User: A glutamine juts from one of the target's helices, a polar side chain amid leucines and prolines, and two loops of a nanobody rest against it. The target is a glutathione S-transferase from Alphaproteobacteria.

Target sequence: MIKLYDTELSGNAYKVRLMLALLGLKYERASLDLKAGQQKNPDYLAKNPRGQVPFLEDGAFLVRDSSAILLYLALKYGNGKWYPKDIEGQAEVQQWLATATGDIAEGMARARAIALFNRPGDKAAAVKLAHDTLALMQTRLKQREWLATGEPTIADVACYPYAALSPQGGISLANAPAVVAWMRRIEKLPGYVGMPGLPAQA

Starting nanobody: QVQLVESGGGLVQPGGSLRLSCVDSRSTLSDYYLNWYRQAPGKERELVAALFSEDVANYADSVKGRFTISRDNAKNTVYLQMRDLKPEDTAVYYCNLLSKLTGEYGPWGQGTQVTVSS

How should I read edits to this binder?

Reply: All structures here are computer models, so every binding outcome is a prediction, not a measurement. Numbering runs sequentially along each chain, without an antibody scheme, making that glutamine Gln168. Edits are always in the binder, and each variant is compared with its parent, the best design so far.

User: Take tyrosine 33 to valine with leucine 98 to alanine. Tyr33, in CDR1, lies against the target's Gln168 and Gly197 and hydrogen-bonds to the Gly197 backbone. Leu98, in CDR3, also touches Gln168.

Reply: Predicted affinity is far lower, and no reliable pose emerges. Shortening both side chains probably leaves Gln168 poorly covered.

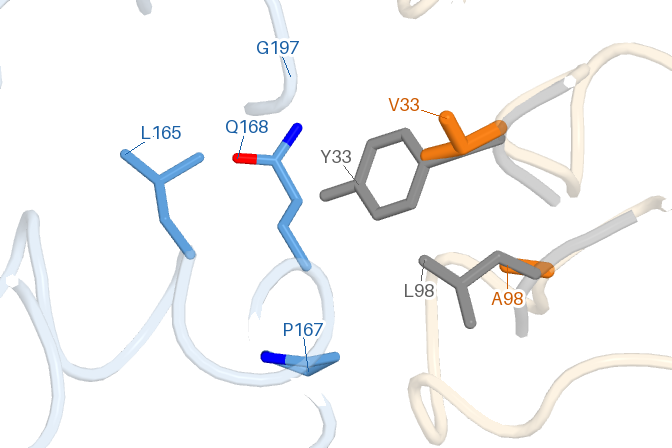
Tyrosine 33 to valine and leucine 98 to alanine on the parent's pose near Gln168 and Gly197, with old side chains gray, new ones orange and target residues blue. In every panel, a dashed line is a polar contact in that particular model; only those that persist from model to model count as bonds in the text.

User: What about valine 56 to histidine, leucine 98 to tryptophan and leucine 101 to serine? Val56, in CDR2, meets the target's Leu9 and Pro196. Leu101 rests on the target's Leu173, and their backbones share a hydrogen bond.

Reply: This variant is much inferior by the score, with no dependable placement. Tryptophan may crowd Gln168, while serine offers Leu173 little nonpolar surface.

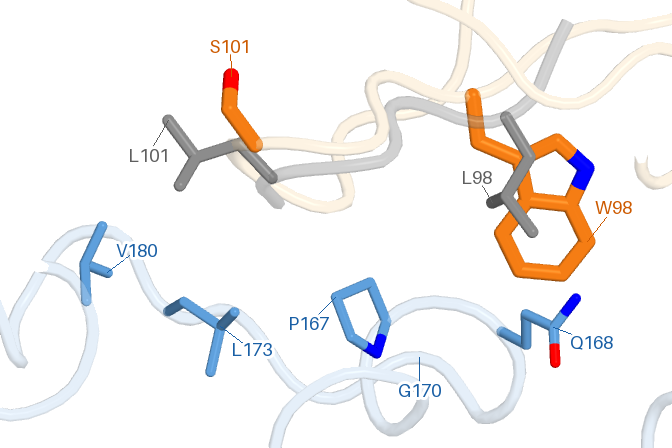
Leucine 101 to serine and leucine 98 to tryptophan on the parent's pose, near Gln168 and Leu173.

User: Suppose both neighbors of the target's Gln168 change: tyrosine 33 to asparagine and leucine 98 to lysine.

Reply: The pair is predicted to be very harmful, and the docking is uncertain. Asparagine may be too short to replace the ring, and partly burying lysine's charge could be costly.

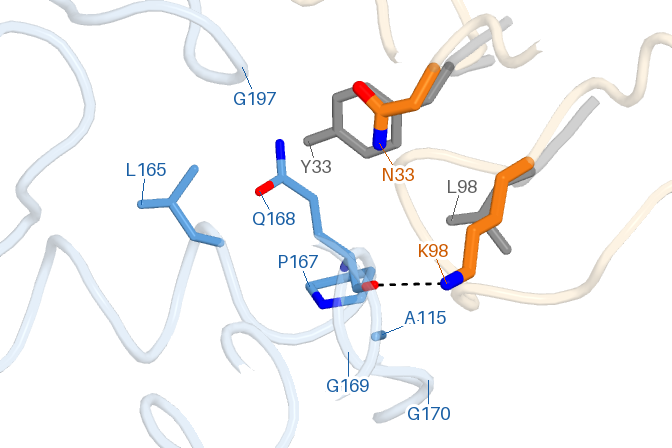
Tyrosine 33 to asparagine and leucine 98 to lysine, near Pro167, Gln168 and Gly197.

User: Consider tyrosine 33 to phenylalanine, phenylalanine 52 to arginine and glycine 103 to tyrosine. Phe52 sits among the target's Leu9, Leu116 and Pro196, while Gly103 grazes Pro167 and Gly170.

Reply: Predicted affinity is much lower, without a trustworthy pose. Arginine in that nonpolar patch is a plausible cause, though the missing hydroxyl at 33 or the bulk at 103 could contribute.

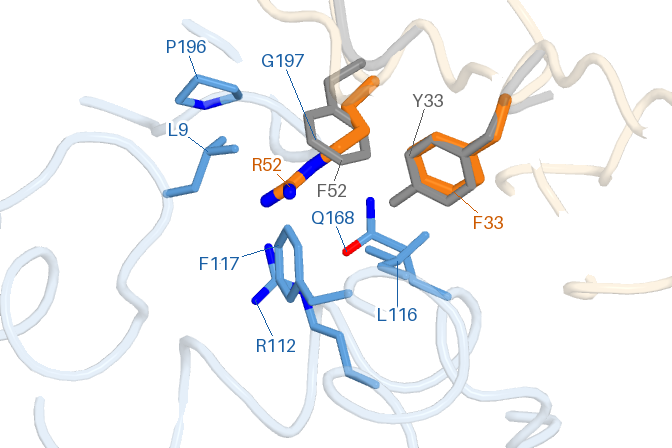
Phenylalanine 52 to arginine and tyrosine 33 to phenylalanine on the parent's pose, near Leu9, Leu116 and Gln168.

User: And valine 56 to isoleucine, leucine 98 to isoleucine and glycine 103 to alanine? The old residues reach the target at Leu9 and Pro196, at Gln168, and faintly at Pro167 and Gly170, respectively.

Reply: These are predicted to be harmless but no real help, so the parent stays. Ile56 contacts the target's Glu8 and Pro196, Ile98 only brushes Pro167, and Ala103 settles against Pro167, Gly170 and Ile171. The binder's Thr102 gains a backbone hydrogen bond to Ser172. Gains and losses seem to cancel.

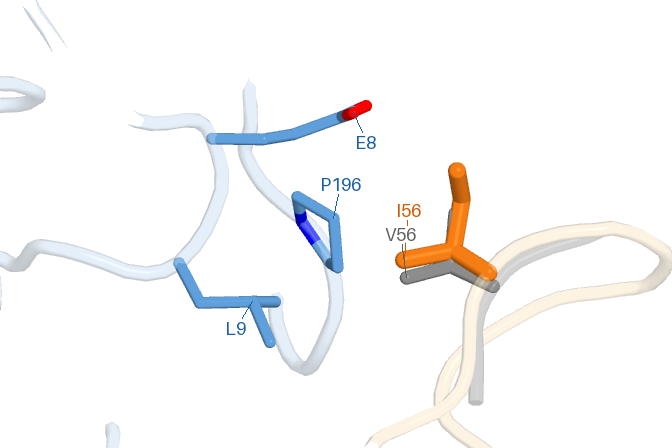
Valine 56 to isoleucine, beside Glu8, Leu9 and Pro196.

User: How about valine 56 to arginine, beside the target's Leu9 and Pro196, with leucine 101 to phenylalanine, on its Leu173?

Reply: By the score it is far inferior, and the model finds no convincing arrangement. A long, charged arginine may fit badly where compact valine sat, but the two edits cannot be separated here.

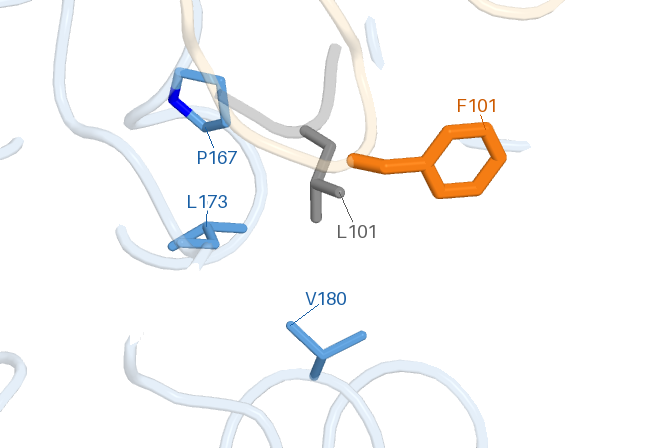
Leucine 101 to phenylalanine, near Pro167, Leu173 and Val180.

User: Now tyrosine 33 to phenylalanine, leucine 98 to isoleucine and leucine 101 to arginine, at the contacts with the target's Gly197, Gln168 and Leu173.

Reply: The set is predicted to be strongly harmful, leaving the pose unresolved. Ile98 is tolerated in an earlier combination, so suspicion falls on the lost hydroxyl or the charge beside Leu173.

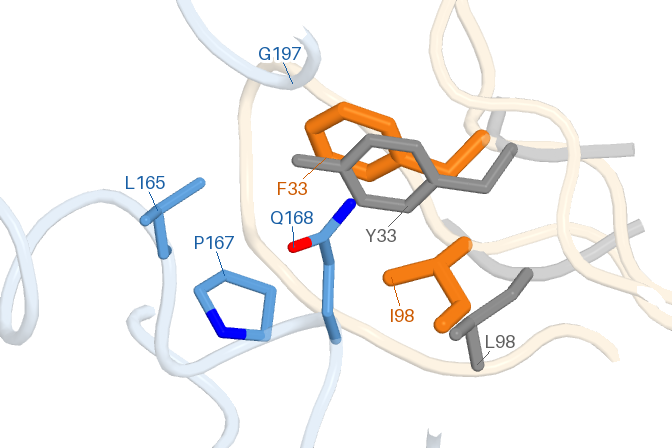
Tyrosine 33 to phenylalanine and leucine 98 to isoleucine, near Pro167, Gln168 and Gly197.

User: What happens with tyrosine 33 to arginine and phenylalanine 52 to leucine? One ring covers the target's Gln168 and Gly197, the other its Leu9, Leu116 and Pro196.

Reply: Predicted affinity is far lower, and no pose is credible. Removing both rings probably strips much of the central packing.

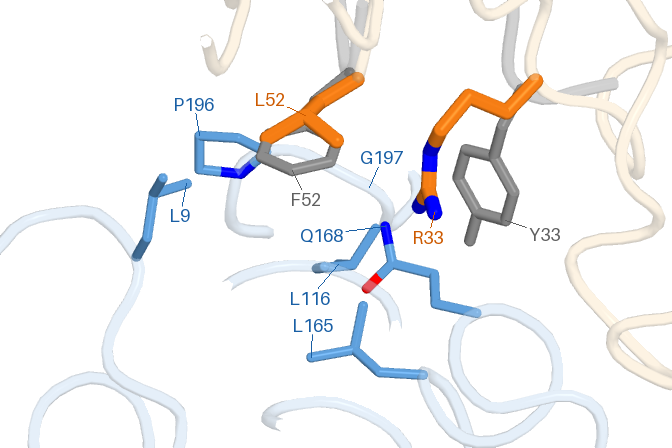
Tyrosine 33 to arginine and phenylalanine 52 to leucine on the parent's pose, near Leu116, Gln168 and Pro196.

User: Take phenylalanine 52 to tryptophan, valine 56 to arginine and leucine 101 to threonine. The first two share the target's Leu9 and Pro196, and the third lies on Leu173.

Reply: This is heavily inferior by the score, with no settled binding mode. Two larger neighbors may overfill the space around Leu9, and threonine offers Leu173 less to lean on.

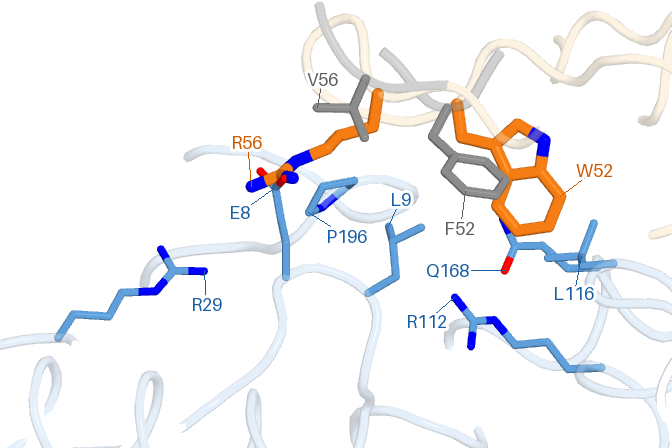
Phenylalanine 52 to tryptophan and valine 56 to arginine on the parent's pose, near Leu9, Leu116 and Pro196.

User: And tyrosine 33 to histidine with lysine 100 to methionine? Tyr33 holds the target's Gln168 and Gly197, while Lys100 just skims Pro167.

Reply: Predicted affinity is lower, though a pose survives. His33 still touches Gly197 but loses the hydrogen bond and the Gln168 contact. Met100 lies against Pro167 and Gln168, apparently too little to compensate.

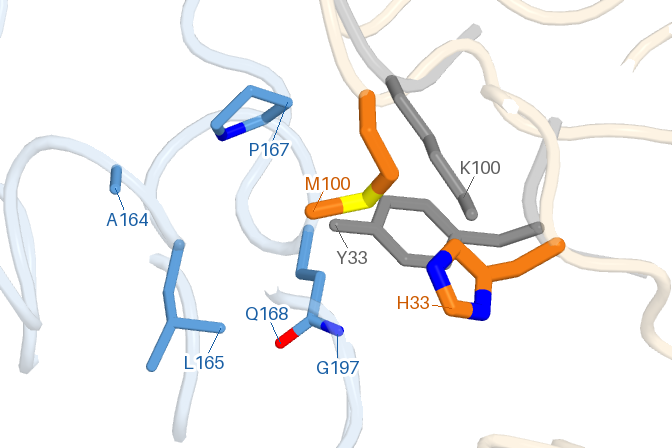
Lysine 100 to methionine and tyrosine 33 to histidine, near Pro167, Gln168 and Gly197.

User: Consider asparagine 58 to valine and leucine 98 to glutamate. Asn58 hydrogen-bonds to the backbone of the target's Leu116 and touches Phe117, while Leu98 meets Gln168.

Reply: Together they are predicted to be severely harmful, and the binder's position becomes uncertain. Valine's side chain cannot make that hydrogen bond, and glutamate may be costly to bury.

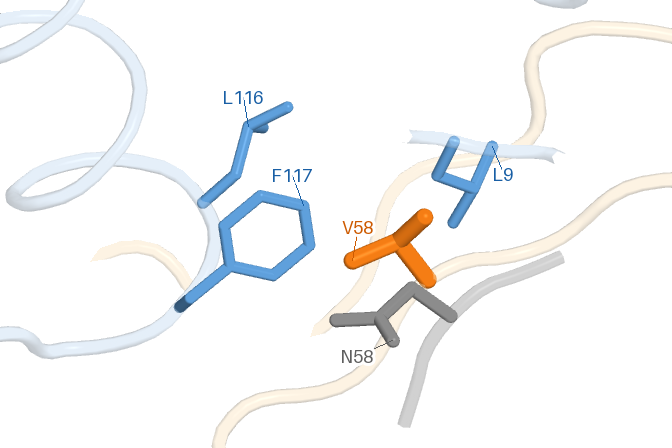
Asparagine 58 to valine, near Leu9, Leu116 and Phe117.

User: What about tyrosine 33 to methionine, at the target's Gln168 and Gly197, with valine 56 to threonine, at its Leu9 and Pro196?

Reply: Predicted affinity is higher, and this becomes the parent. Thr56 keeps valine's contacts and adds packing and a hydrogen bond with the target's Glu8. Met33 touches only Gln168. The pose shifts: the binder's Phe52 and Lys100 reach Gly197, Leu98 reaches Pro167, and Leu101 leaves Leu173. Threonine plausibly helps by adding a hydroxyl to a valine-like shape, though neither edit is tested alone.

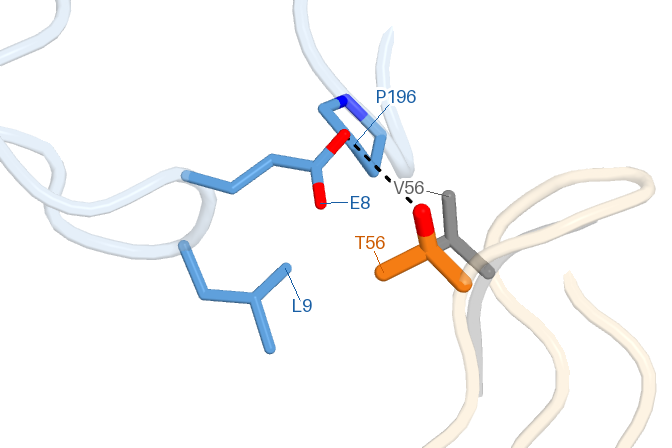
Valine 56 to threonine, beside Glu8, Leu9 and Pro196.

User: From there, take methionine 33 to tyrosine and leucine 101 to phenylalanine. Met33 touches the target's Gln168, and Leu101 now makes a backbone hydrogen bond to its Arg184.

Reply: The variant is inferior by the score. Tyr33 hydrogen-bonds to Gln168 and the Gly197 backbone, and Phe101 pairs backbones with Leu173 while covering Leu173 and Ala174. The pose shifts, however, costing the packing of Phe52 on Gly197, Thr56 on Glu8 and Leu98 on Pro167. Those losses may outweigh the gains, but the contacts give no clear explanation.

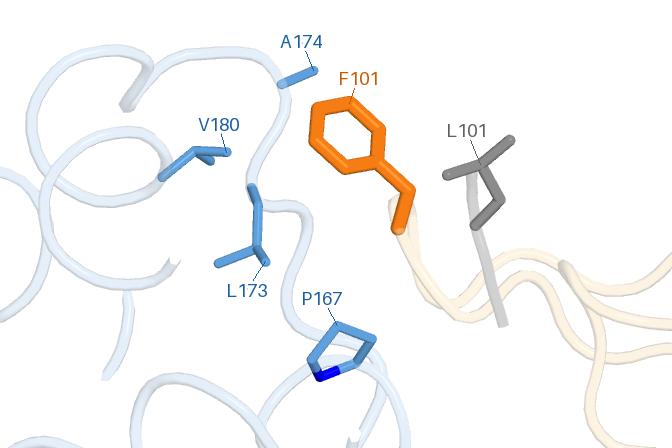
Leucine 101 to phenylalanine, with the parent laid onto the new pose, near Leu173, Ala174 and Val180.

User: How about phenylalanine 52 to proline, serine 53 to aspartate and leucine 101 to isoleucine? Phe52 spans the target's Leu9, Leu116, Pro196 and Gly197, Ser53 grazes Pro196, and Leu101 bonds to Arg184.

Reply: Predicted affinity is much lower, with no reliable complex. Proline removes a well-connected ring and may distort CDR2.

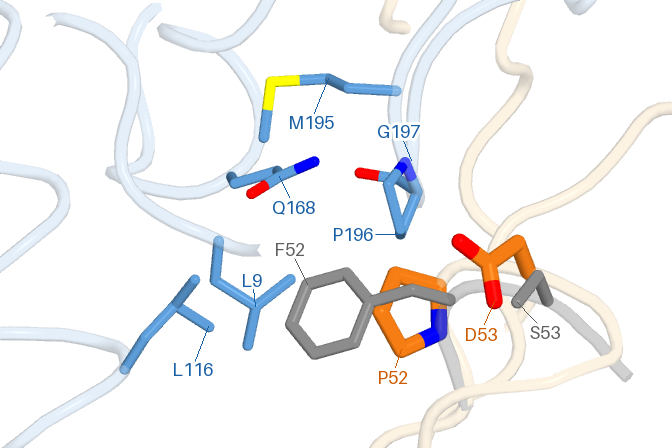
Phenylalanine 52 to proline and serine 53 to aspartate on the parent's pose, near Leu9, Leu116 and Pro196.

User: And methionine 33 to histidine, at the target's Gln168, with leucine 101 to aspartate, at its Arg184?

Reply: They are predicted to be very harmful, and no pose holds up. Despite the nearby arginine, aspartate may suit the nonpolar surface around Leu173 poorly, and histidine may cover Gln168 less well.

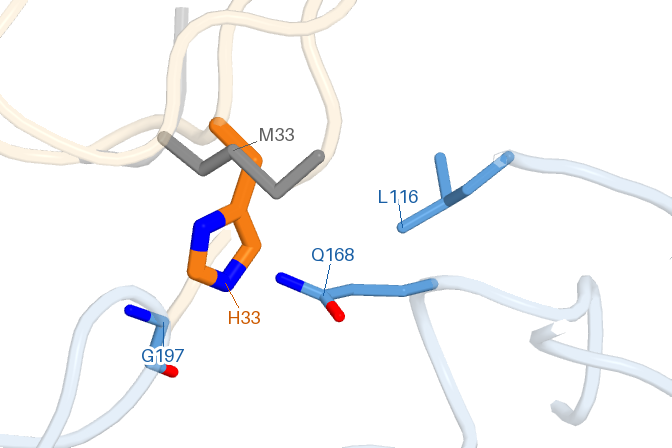
Methionine 33 to histidine, near Leu116, Gln168 and Gly197.

User: Consider methionine 33 to tyrosine with alanine 50 to phenylalanine. Met33 touches the target's Gln168, while Ala50, in CDR2, makes no lasting contact.

Reply: This is superior by the score and becomes the parent. Tyr33 hydrogen-bonds to Gln168 and the Gly197 backbone, and Phe50 presses against Leu116 and Gln168. As the pose shifts, the binder's Phe52 trades Gly197 for Phe117, Leu101 returns to Leu173, and Thr56 lets go of Glu8. The new ring probably fills empty space, perhaps explaining why restoring tyrosine fares differently here.

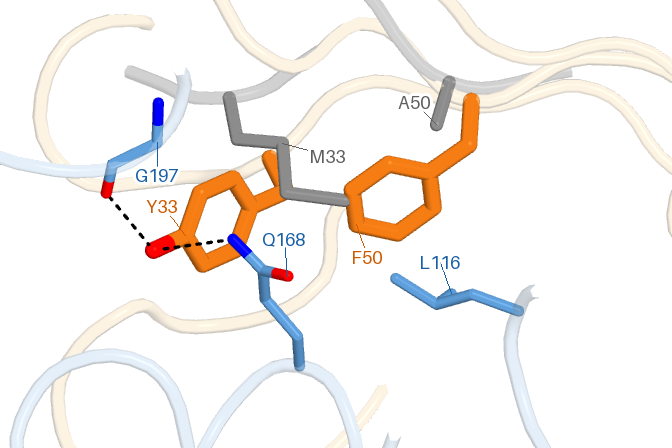
Methionine 33 to tyrosine and alanine 50 to phenylalanine, near Leu116, Gln168 and Gly197.

User: What about lysine 100 to methionine, leucine 101 to phenylalanine and glycine 106 to alanine? Lys100 brushes the target's Pro167 and Leu173, Leu101 lies on Leu173 and Ala174, and Gly106 has no consistent contact.

Reply: Predicted affinity is higher, so all three carry forward. Phe101 keeps the backbone bond and packing of leucine and extends to the target's Val180. Met100 only skims Pro167, and Ala106 still has no steady partner. The binder's Ser53 now meets Pro196, and Thr56 regains its Glu8 hydrogen bond. Fuller nonpolar coverage may explain the gain, but Phe101 also appears in two inferior variants, so context seems to matter.

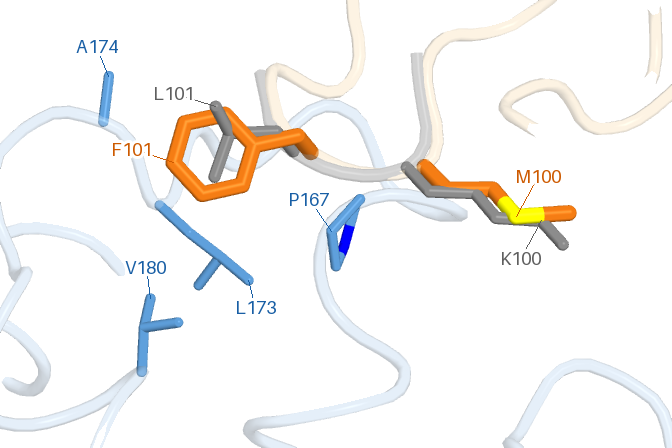
Leucine 101 to phenylalanine and lysine 100 to methionine, near Pro167, Leu173, Ala174 and Val180.

User: Which design is best overall?

Reply: That one, with a confidently modeled interface and far higher predicted affinity than the start. It carries Phe50, Thr56, Met100, Phe101 and Ala106, with Tyr33 restored.

Final sequence: QVQLVESGGGLVQPGGSLRLSCVDSRSTLSDYYLNWYRQAPGKERELVAFLFSEDTANYADSVKGRFTISRDNAKNTVYLQMRDLKPEDTAVYYCNLLSMFTGEYAPWGQGTQVTVSS

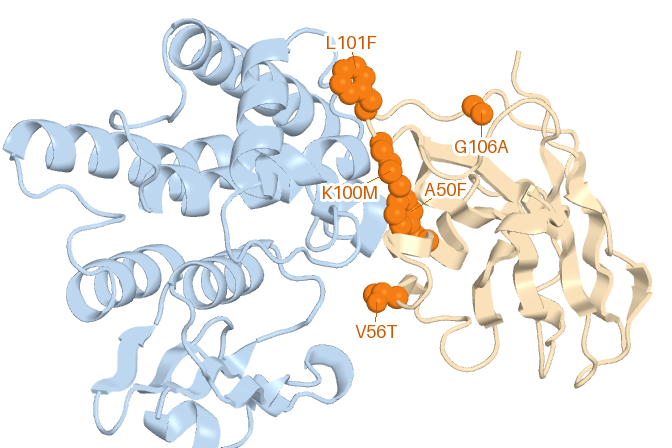
The whole final complex, with the target pale blue, the binder pale orange and side chains that differ from the start as orange spheres.

User: So what does this target want from a binder?

Reply: The predictions favor an aromatic center: the binder's Phe50 on the target's Leu116, and Phe52 across Leu9, Leu116, Phe117, Gln168 and Pro196, with a backbone bond to Gly197. Tyrosine at 33 hydrogen-bonds to Gln168 and Gly197, although methionine serves in a shifted pose.

Around that center, they favor compact threonine at 56 for the target's Glu8, asparagine at 58 for the Leu116 backbone, a leucine-sized side chain at 98 near Gln168, and leucine or phenylalanine at 101 on Leu173. In the framework, Leu47 touches the target's Leu116, and Asp61 forms a salt bridge with its Lys35, which also has the binder's like-charged Lys64 nearby. Those three binder positions remain untested.

Because edits come in groups, individual blame is uncertain. Still, the predictions argue against replacing Phe52, shrinking positions 33 and 98 together, or putting a charge at 33, 52, 56, 98 or 101.